# Substitutions in a minibinder against phosphoenolpyruvate synthase

The target is phosphoenolpyruvate synthase from a Dehalococcoidia bacterium.

Target sequence: MIIEASNAQAVETCMPLSVALKRDIAWAGGKAANLGEMINAGIPVPDGFVVATSAYRAFMIEHGLDEMAREALTGVDIQDSDELASSASDIRQRIVSKNISPDLASDILQKYTSLEKGLVAVRSSATAEDMDNGSFAGQQDTYLNVEGAVELIGAVRDCWASVFEARAIFDREEQGIDHSEVDIAVVVQ

Starting binder sequence: GITLEKFIEKIEKLIEKIAEAGFVSEKTYKKKKELIKLHIEQLKSILEEKIETGEIDKEEAKKYINAIFKKAKKVFGENDKDILKLEKEINN

This is the structural model for those sequences.
């Protein structure tokens, strides 16, 4: 998954927004990559950082959350919107209930402190284009006026949980895409 | 998945690094103090979760918090207004 040059970036799970380019969608997601291109073209974009897709993936692996989600969806009729919404909500609650690693929490807080802003927006940045598999999750997961350690960490987990919004689950099932093959990054600005 | 002990170690190591480096500017001093305050706020959140699950009790949680504040005060000053304010907020 990670090319040799990207191995150093995988060790750093939080990267300045300005280093995300179109070729970096795999670790930065589409939103971050587009914003980074704008910054490098001289277009004013608020300072920020990216919580890389590798952070999401590690979190899901550490807590066995892909397996939990697969189990929760077993036998669910995805054409029954109430049944799907209930299962999706359960999955999201299980995701937001898990603590992130101490290393990641510290990295996020370090980058947040470096922004010197107090208030930030926290935005999902899916690896799929907004028009494709990630459009629903990316469009609904912008958290405004986030301030302080607890709100920030919570908003990051909320963005991760958005991978399992009912519509996102439905679209992936319809397209035959394995839920464990979807990654998401988070922009903090 | 996340151990309380590992996060406490991260905070302690961060405080030690700040003490070793010293303070070269007011801006750097404020940034390092803010970083420690944010870590303490997250530690409080972790401790509250552990109390809720019964893994630790309130007395244990206070010991962890007080130990970290003691170390922070050694670096930032026993009477640092920002650290004392946070201590009051967390311990109220």
């Amino acid at each position: 998954m990670i090319i040799e040059a990207s191995n150093a970036q995988a060790v750093e799970t939080c990267m300045p927004l300005s280093v995300a380019l179109k070729r970096d969608i795999a670790w930065a997601g589409g939103k971050a990559a587009n914003l980074g291109e704008m910054i490098n073209a001289g277009i004013p974009v608020p300072d920020g950082f990216v919580v890389a897709t590798s952070a999401y993936r590690a979190f899901m692996i550490e807590h066995g959350l892909d397996e939990m989600a697969r189990e929760a969806l077993t036998g669910v009729d995805i054409q029954d919107s109430d049944e799907l919404a209930s299962s999706a909500s359960d999955i999201r609650q299980r995701i937001v209930s898990k603590n992130i690693s101490p290393d990641l929490a510290s990295d996020i807080l370090q980058k947040y402190t470096s922004l010197e802003k107090g208030l930030v927006a926290v935005r999902s940045s899916a690896t799929a284009e907004d028009m494709d598999n990630g459009s629903f999750a990316g469009q609904q997961d912008t958290y405004l006026n986030v301030e302080g350690a607890v709100e920030l960490i919570g908003a990051v987990r909320d963005c991760w949980a958005s991978v399992f919004e009912a519509r996102a689950i439905f679209d992936r099932e319809e397209q035959g895409i394995d839920h464990s093959e979807v990654d998401i990054a988070v922009v903090v600005q | 998945g996340i151990t309380l002990e590992k996060f406490i170690e991260k905070i302690e190591k961060l405080i030690e690094k700040i003490a070793e480096a010293g303070f070269v500017s007011e801006k750097t001093y404020k940034k390092k103090k803010e970083l420690i305050k944010l870590h303490i706020e997250q530690l409080k959140s972790i401790l509250e979760e552990k109390i809720e699950t019964g893994e630790i009790d309130k007395e244990e949680a206070k010991k962890y918090i007080n130990a970290i504040f003691k170390k922070a005060k050694k670096v930032f000053g026993e009477n640092d207004k920002d650290i004392l304010k946070l201590e009051k907020e967390i311990n109220n």

All structures and changes in binding described here come from computational prediction, and none has been measured.

## Contacts along binder helices 1 and 2

Step 1 makes the substitution K6Y in helix 1 of the starting design, which serves as the initial reference, and gives a predicted loss. In the reference, binder K6 lies against target P102. The variant cannot be placed on the target with confidence, so the tyrosine's contacts are unknown. A flexible lysine may suit this site better than a rigid ring, and K6 is kept.

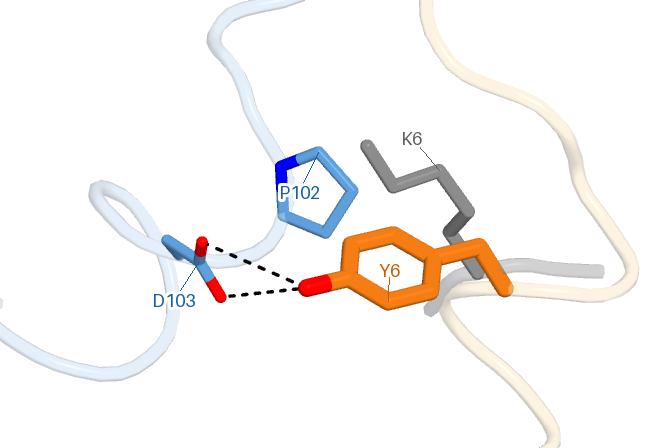
Binder substitution K6Y beside target P102 and D103, with the old side chain in gray, the new one in orange and target residues in blue. Each close-up shows one of several predicted models, with close polar atoms joined by dashes; the text goes by what most predictions agree on, which may be fewer bonds.

Step 2, H39V in helix 2, brings a large predicted loss. Binder H39 forms a hydrogen bond with target S106 and rests against both S106 and L109. Valine is shorter, has no polar side-chain atoms and is relatively unfavorable in a helix. Any of these differences could matter, but the variant's position is too uncertain to distinguish them. H39 stays.

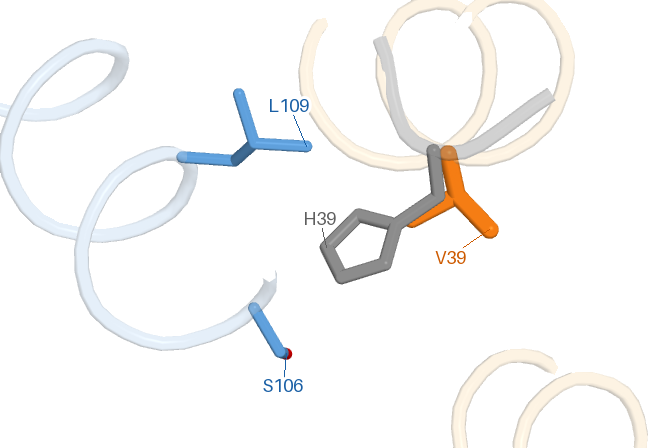
Binder H39V with target S106 and L109, the variant superimposed on the earlier design's pose.

At step 3, E41Y in helix 2 also produces a large predicted loss. Binder E41 only grazes target A149 and V150, and no reliable binding arrangement emerges for the tyrosine variant. Such marginal contacts do not explain the size of the effect. The reference is unchanged.

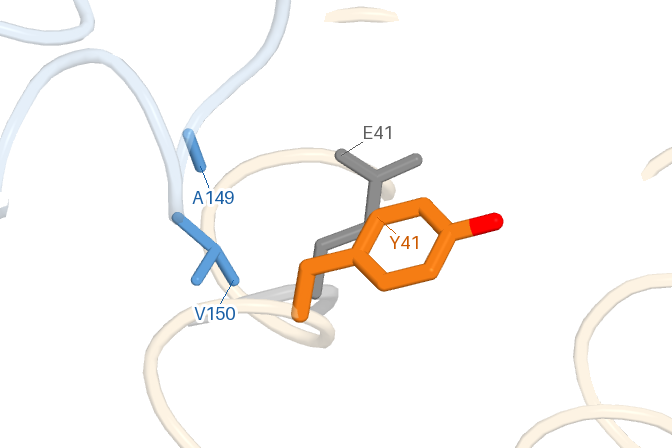
Binder E41Y near target A149 and V150.

Step 4 introduces E34R in helix 2, for a predicted gain. Binder E34 sits against target T113, whereas the arginine lies along target Y112 and forms hydrogen bonds with Y112 and the backbone of K117. Binder K31 also picks up a contact with target T113. Arginine is long and ends in a group rich in hydrogen-bond donors, so it plausibly reaches acceptors that glutamate cannot use. The E34R variant becomes the reference.

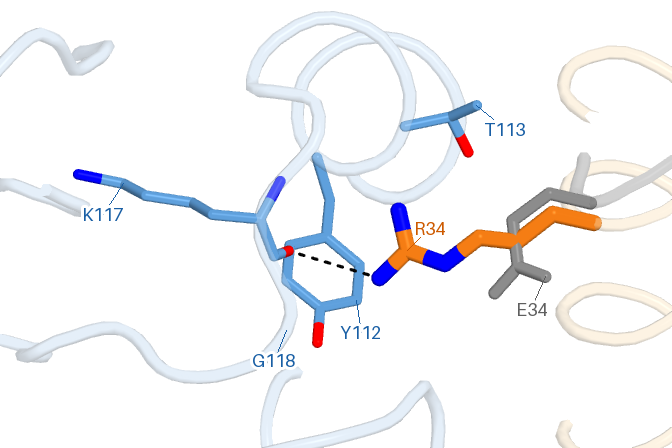
Binder E34R with target Y112, T113, K117 and G118.

In step 5, L38F in helix 2 leads to a large predicted loss. Binder L38 nestles among target L109, Y112, G148 and A149. Phenylalanine is also hydrophobic, but it is larger and flatter, and the variant has no dependable placement. The likely reading is that this patch selects for shape as well as nonpolar character. L38 is retained.

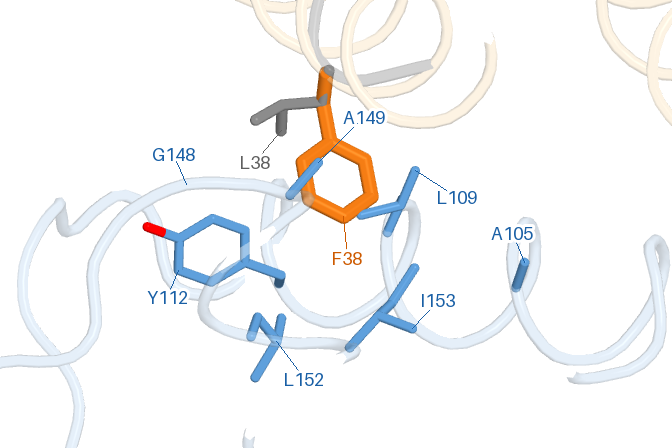
Binder L38F, overlaid on the earlier design's pose, among target residues including L109, Y112, G148 and A149.

Step 6 makes F7I in helix 1, and the result is a large predicted loss. In the reference, the ring of binder F7 covers target P102 and A105. Aromatic rings pack well against proline, and the shorter, branched isoleucine may be unable to span the same surface. The modelled complex is too uncertain to confirm this explanation. F7 remains.

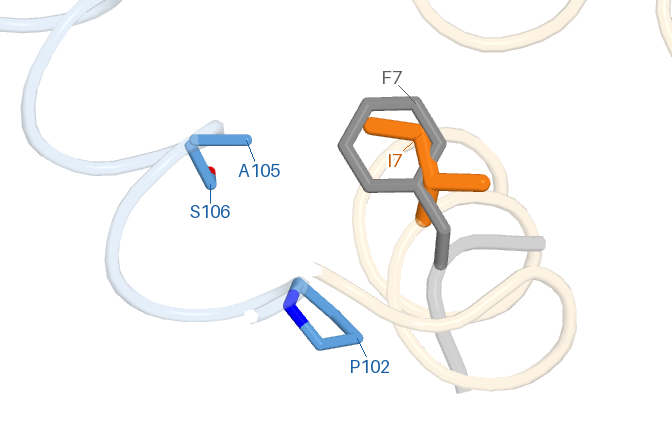
Binder F7I with target P102, A105 and S106, the variant placed on the earlier design's pose.

## The target loop around N99 and S101

Step 7, T3Y in helix 1, yields a predicted gain. Binder T3 contacts only target P102. The tyrosine keeps that contact, extends along target N99 and S101, and forms a hydrogen bond with target E62. A broad ring with a polar tip appears well suited to this loop, because it can cover surface while still pairing with polar groups. The new reference carries both T3Y and E34R.

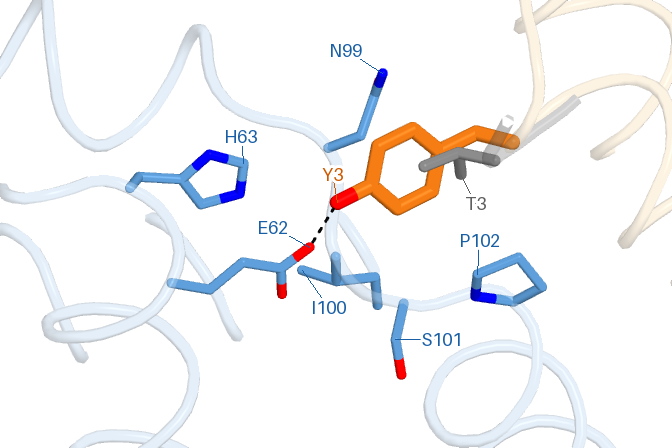
Binder T3Y with target E62, H63 and the stretch from N99 to P102.

A large predicted loss follows Y3S at step 8. Serine merely brushes target N99 and P102, giving up both the close packing along the loop and the hydrogen bond to target E62. Serine, threonine and tyrosine all carry a hydroxyl, so that group alone is evidently not enough. The comparison points to the ring's surface and the reach it gives the hydroxyl. Y3 is kept.

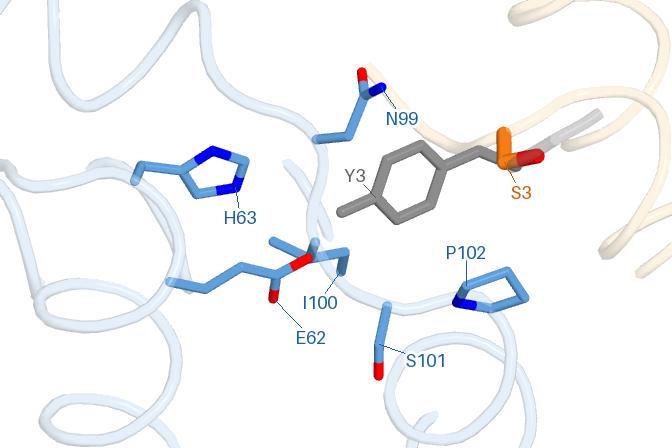
Binder Y3S beside target E62, H63, N99, I100, S101 and P102.

## The target surface facing helix 2

Step 9 makes K31L in helix 2 and leaves predicted binding essentially unchanged. In the reference, binder K31 lies against target T113 and E116 and forms a salt bridge with E116. The variant is modelled in a different pose, with the leucine against target I61 and D66. The similar outcome therefore compares two binding arrangements, and it does not show that leucine can stand in for lysine beside E116. The substitution is not carried forward.

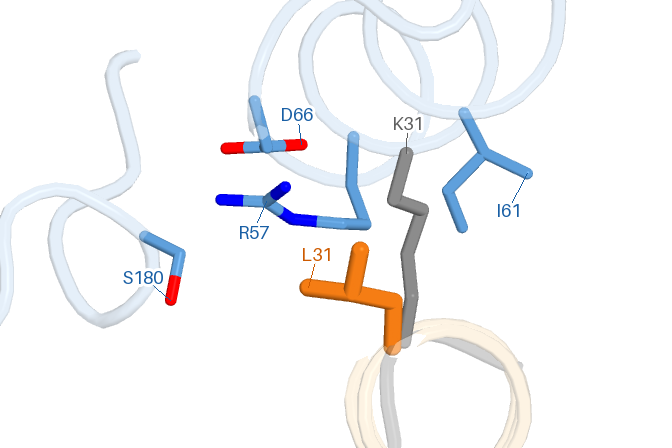
Binder K31L with target R57, I61, D66 and S180, the old binder superimposed on the new pose.

At the same position, K31Y in step 10 results in a predicted loss. The tyrosine still touches target T113 and adds a hydrogen bond to target S114, while binder R34 gains a contact with T113. The salt bridge from position 31 to target E116 is gone, however. In this binding arrangement, the added neutral contacts seem not to compensate for the missing charge pair. K31 stays in the reference.

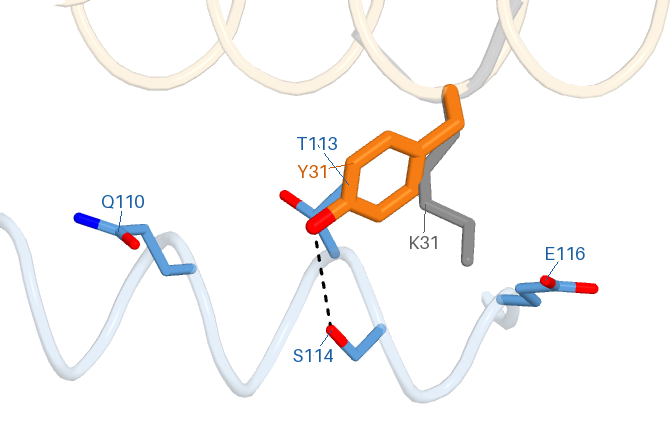
Binder K31Y with target Q110, T113, S114 and E116.

Step 11, E41L, gives a predicted loss. Where binder E41 skims target A149 and V150, the leucine makes only faint contact with V150, and binder L38 loses its contact with target L109. Leucine thus adds little packing of its own and may unsettle that of a neighbor. Since tyrosine also fares poorly here, a charged side chain may suit this peripheral position better than a more hydrophobic one. E41 is retained.

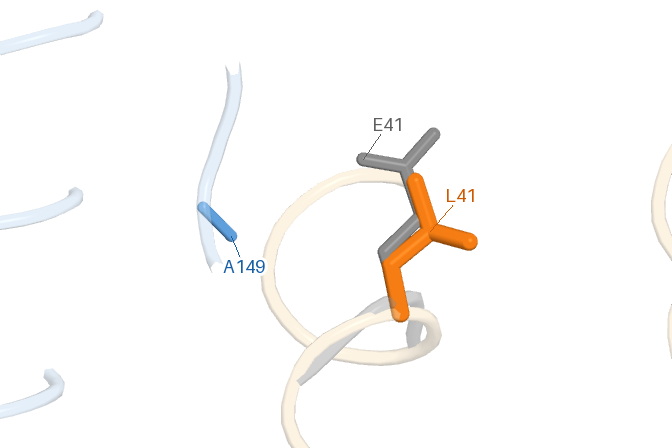
Binder E41L next to target A149.

With R34D, step 12 registers a predicted loss. Aspartate makes no persistent contact with the target, so the hydrogen bonds to target Y112 and the K117 backbone disappear, together with the packing against Y112. Binder K31 also loses its contact with target T113. Both acidic residues tried at position 34 trail arginine, which is consistent with a need for length and hydrogen-bond donors. R34 remains.

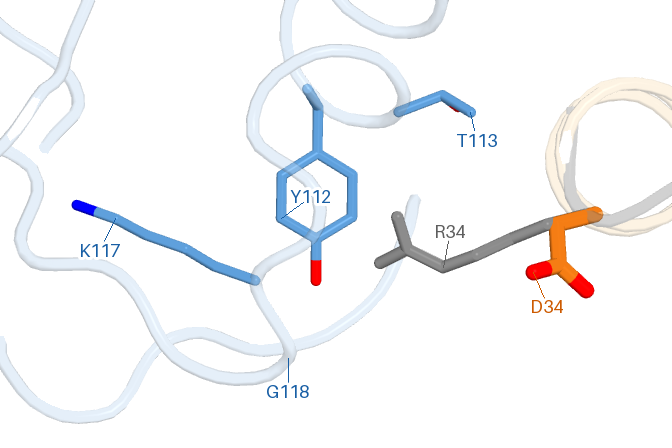
Binder R34D beside target Y112, T113, K117 and G118.

Step 13 introduces Q42Y in helix 2 and produces a large predicted gain. Binder Q42 contacts target I153, while the tyrosine spans both I153 and A105. These target side chains are nonpolar, and an aromatic ring probably covers them more effectively than a polar amide does. No hydrogen bond is modelled for the tyrosine, which supports packing as the explanation. Q42Y joins T3Y and E34R in the reference.

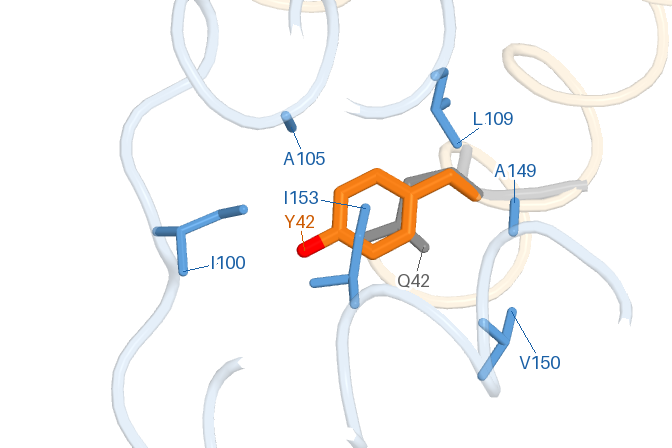
Binder Q42Y among target I100, A105, L109, A149, V150 and I153.

In step 14, H39F causes a large predicted loss. Phenylalanine still rests against target S106 and L109, but it cannot form the histidine's hydrogen bond with S106. New contacts elsewhere, between binder K10 and target P102 and between binder L35 and target L109, do not rescue the variant. Valine and phenylalanine differ greatly in size, yet both lack a polar group and both fare badly, suggesting that the hydrogen bond is central to this position. H39 is kept.

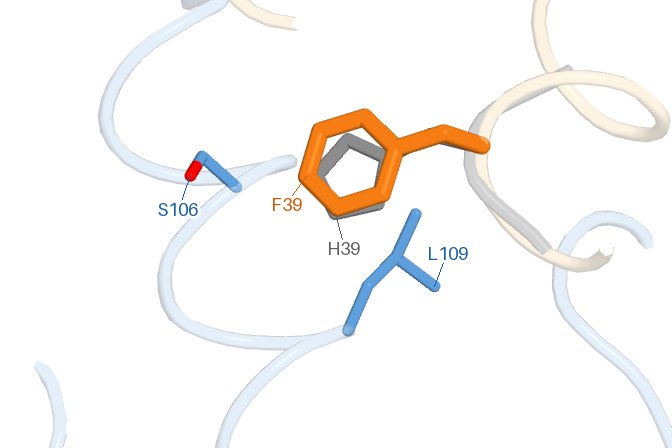
Binder H39F with target S106 and L109.

Step 15 makes L35P in helix 2, with a large predicted loss. Binder L35 lies against target Q110 and T113, whereas proline reaches only T113. The changes also spread across the interface: binder K27 loses its salt bridge with target E116, binder K31 leaves target T113, and binder Y3 exchanges its hydrogen bond to the target I100 backbone for one to E62. Binder F7 and S45 gain contacts with target A105 and V150, respectively. Proline lacks the backbone amide hydrogen that a regular helix requires, so distortion of helix 2 is a plausible cause of these scattered shifts. L35 stays.

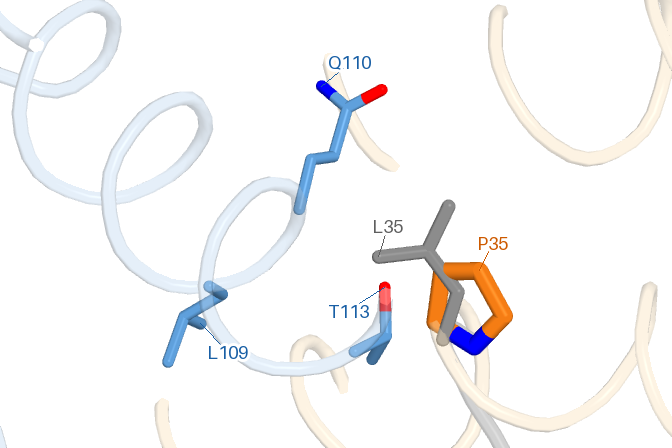
Binder L35P with target L109, Q110 and T113.

## The interface as a whole

The best design of the series carries T3Y, E34R and Q42Y. It shows a large predicted gain over the starting design, and its interface is modelled with confidence.

Final binder sequence: GIYLEKFIEKIEKLIEKIAEAGFVSEKTYKKKKRLIKLHIEYLKSILEEKIETGEIDKEEAKKYINAIFKKAKKVFGENDKDILKLEKEINN

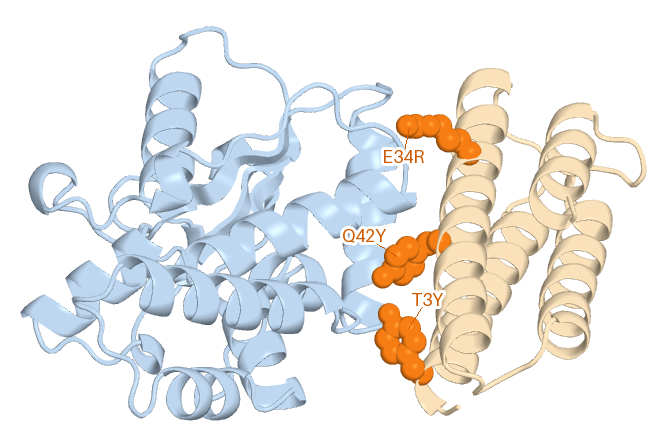
The whole final complex, with the target in pale blue, the binder in pale orange and the side chains that differ from the start as orange spheres.

On binder helix 1, the predictions favor aromatic side chains around target P102. Tyrosine at position 3 covers target N99 to P102 and offers a hydrogen bond, whose partner is the target I100 backbone in the final design and E62 in some other variants. Phenylalanine is preferred to isoleucine at position 7, and lysine to tyrosine at position 6.

On helix 2, they favor nonpolar packing from leucine at positions 35 and 38 and from tyrosine at position 42, which bridges target A105 and I153. Alongside this packing, they favor specific polar partners: histidine at position 39 for target S106, arginine at position 34 for target Y112 and the K117 backbone and, in this pose, lysine at position 31 for target E116. Binder K10 and K27 form salt bridges with target D103 and E116, respectively, and binder E49 forms a hydrogen bond with target N99, although no substitution tests these positions directly.

The predictions argue against small side chains at binder position 3, acidic ones at position 34, a bulkier ring at position 38, nonpolar replacements for H39 and proline at position 35 within helix 2. They also favor keeping glutamate over leucine or tyrosine at position 41, even though it makes little contact with the target.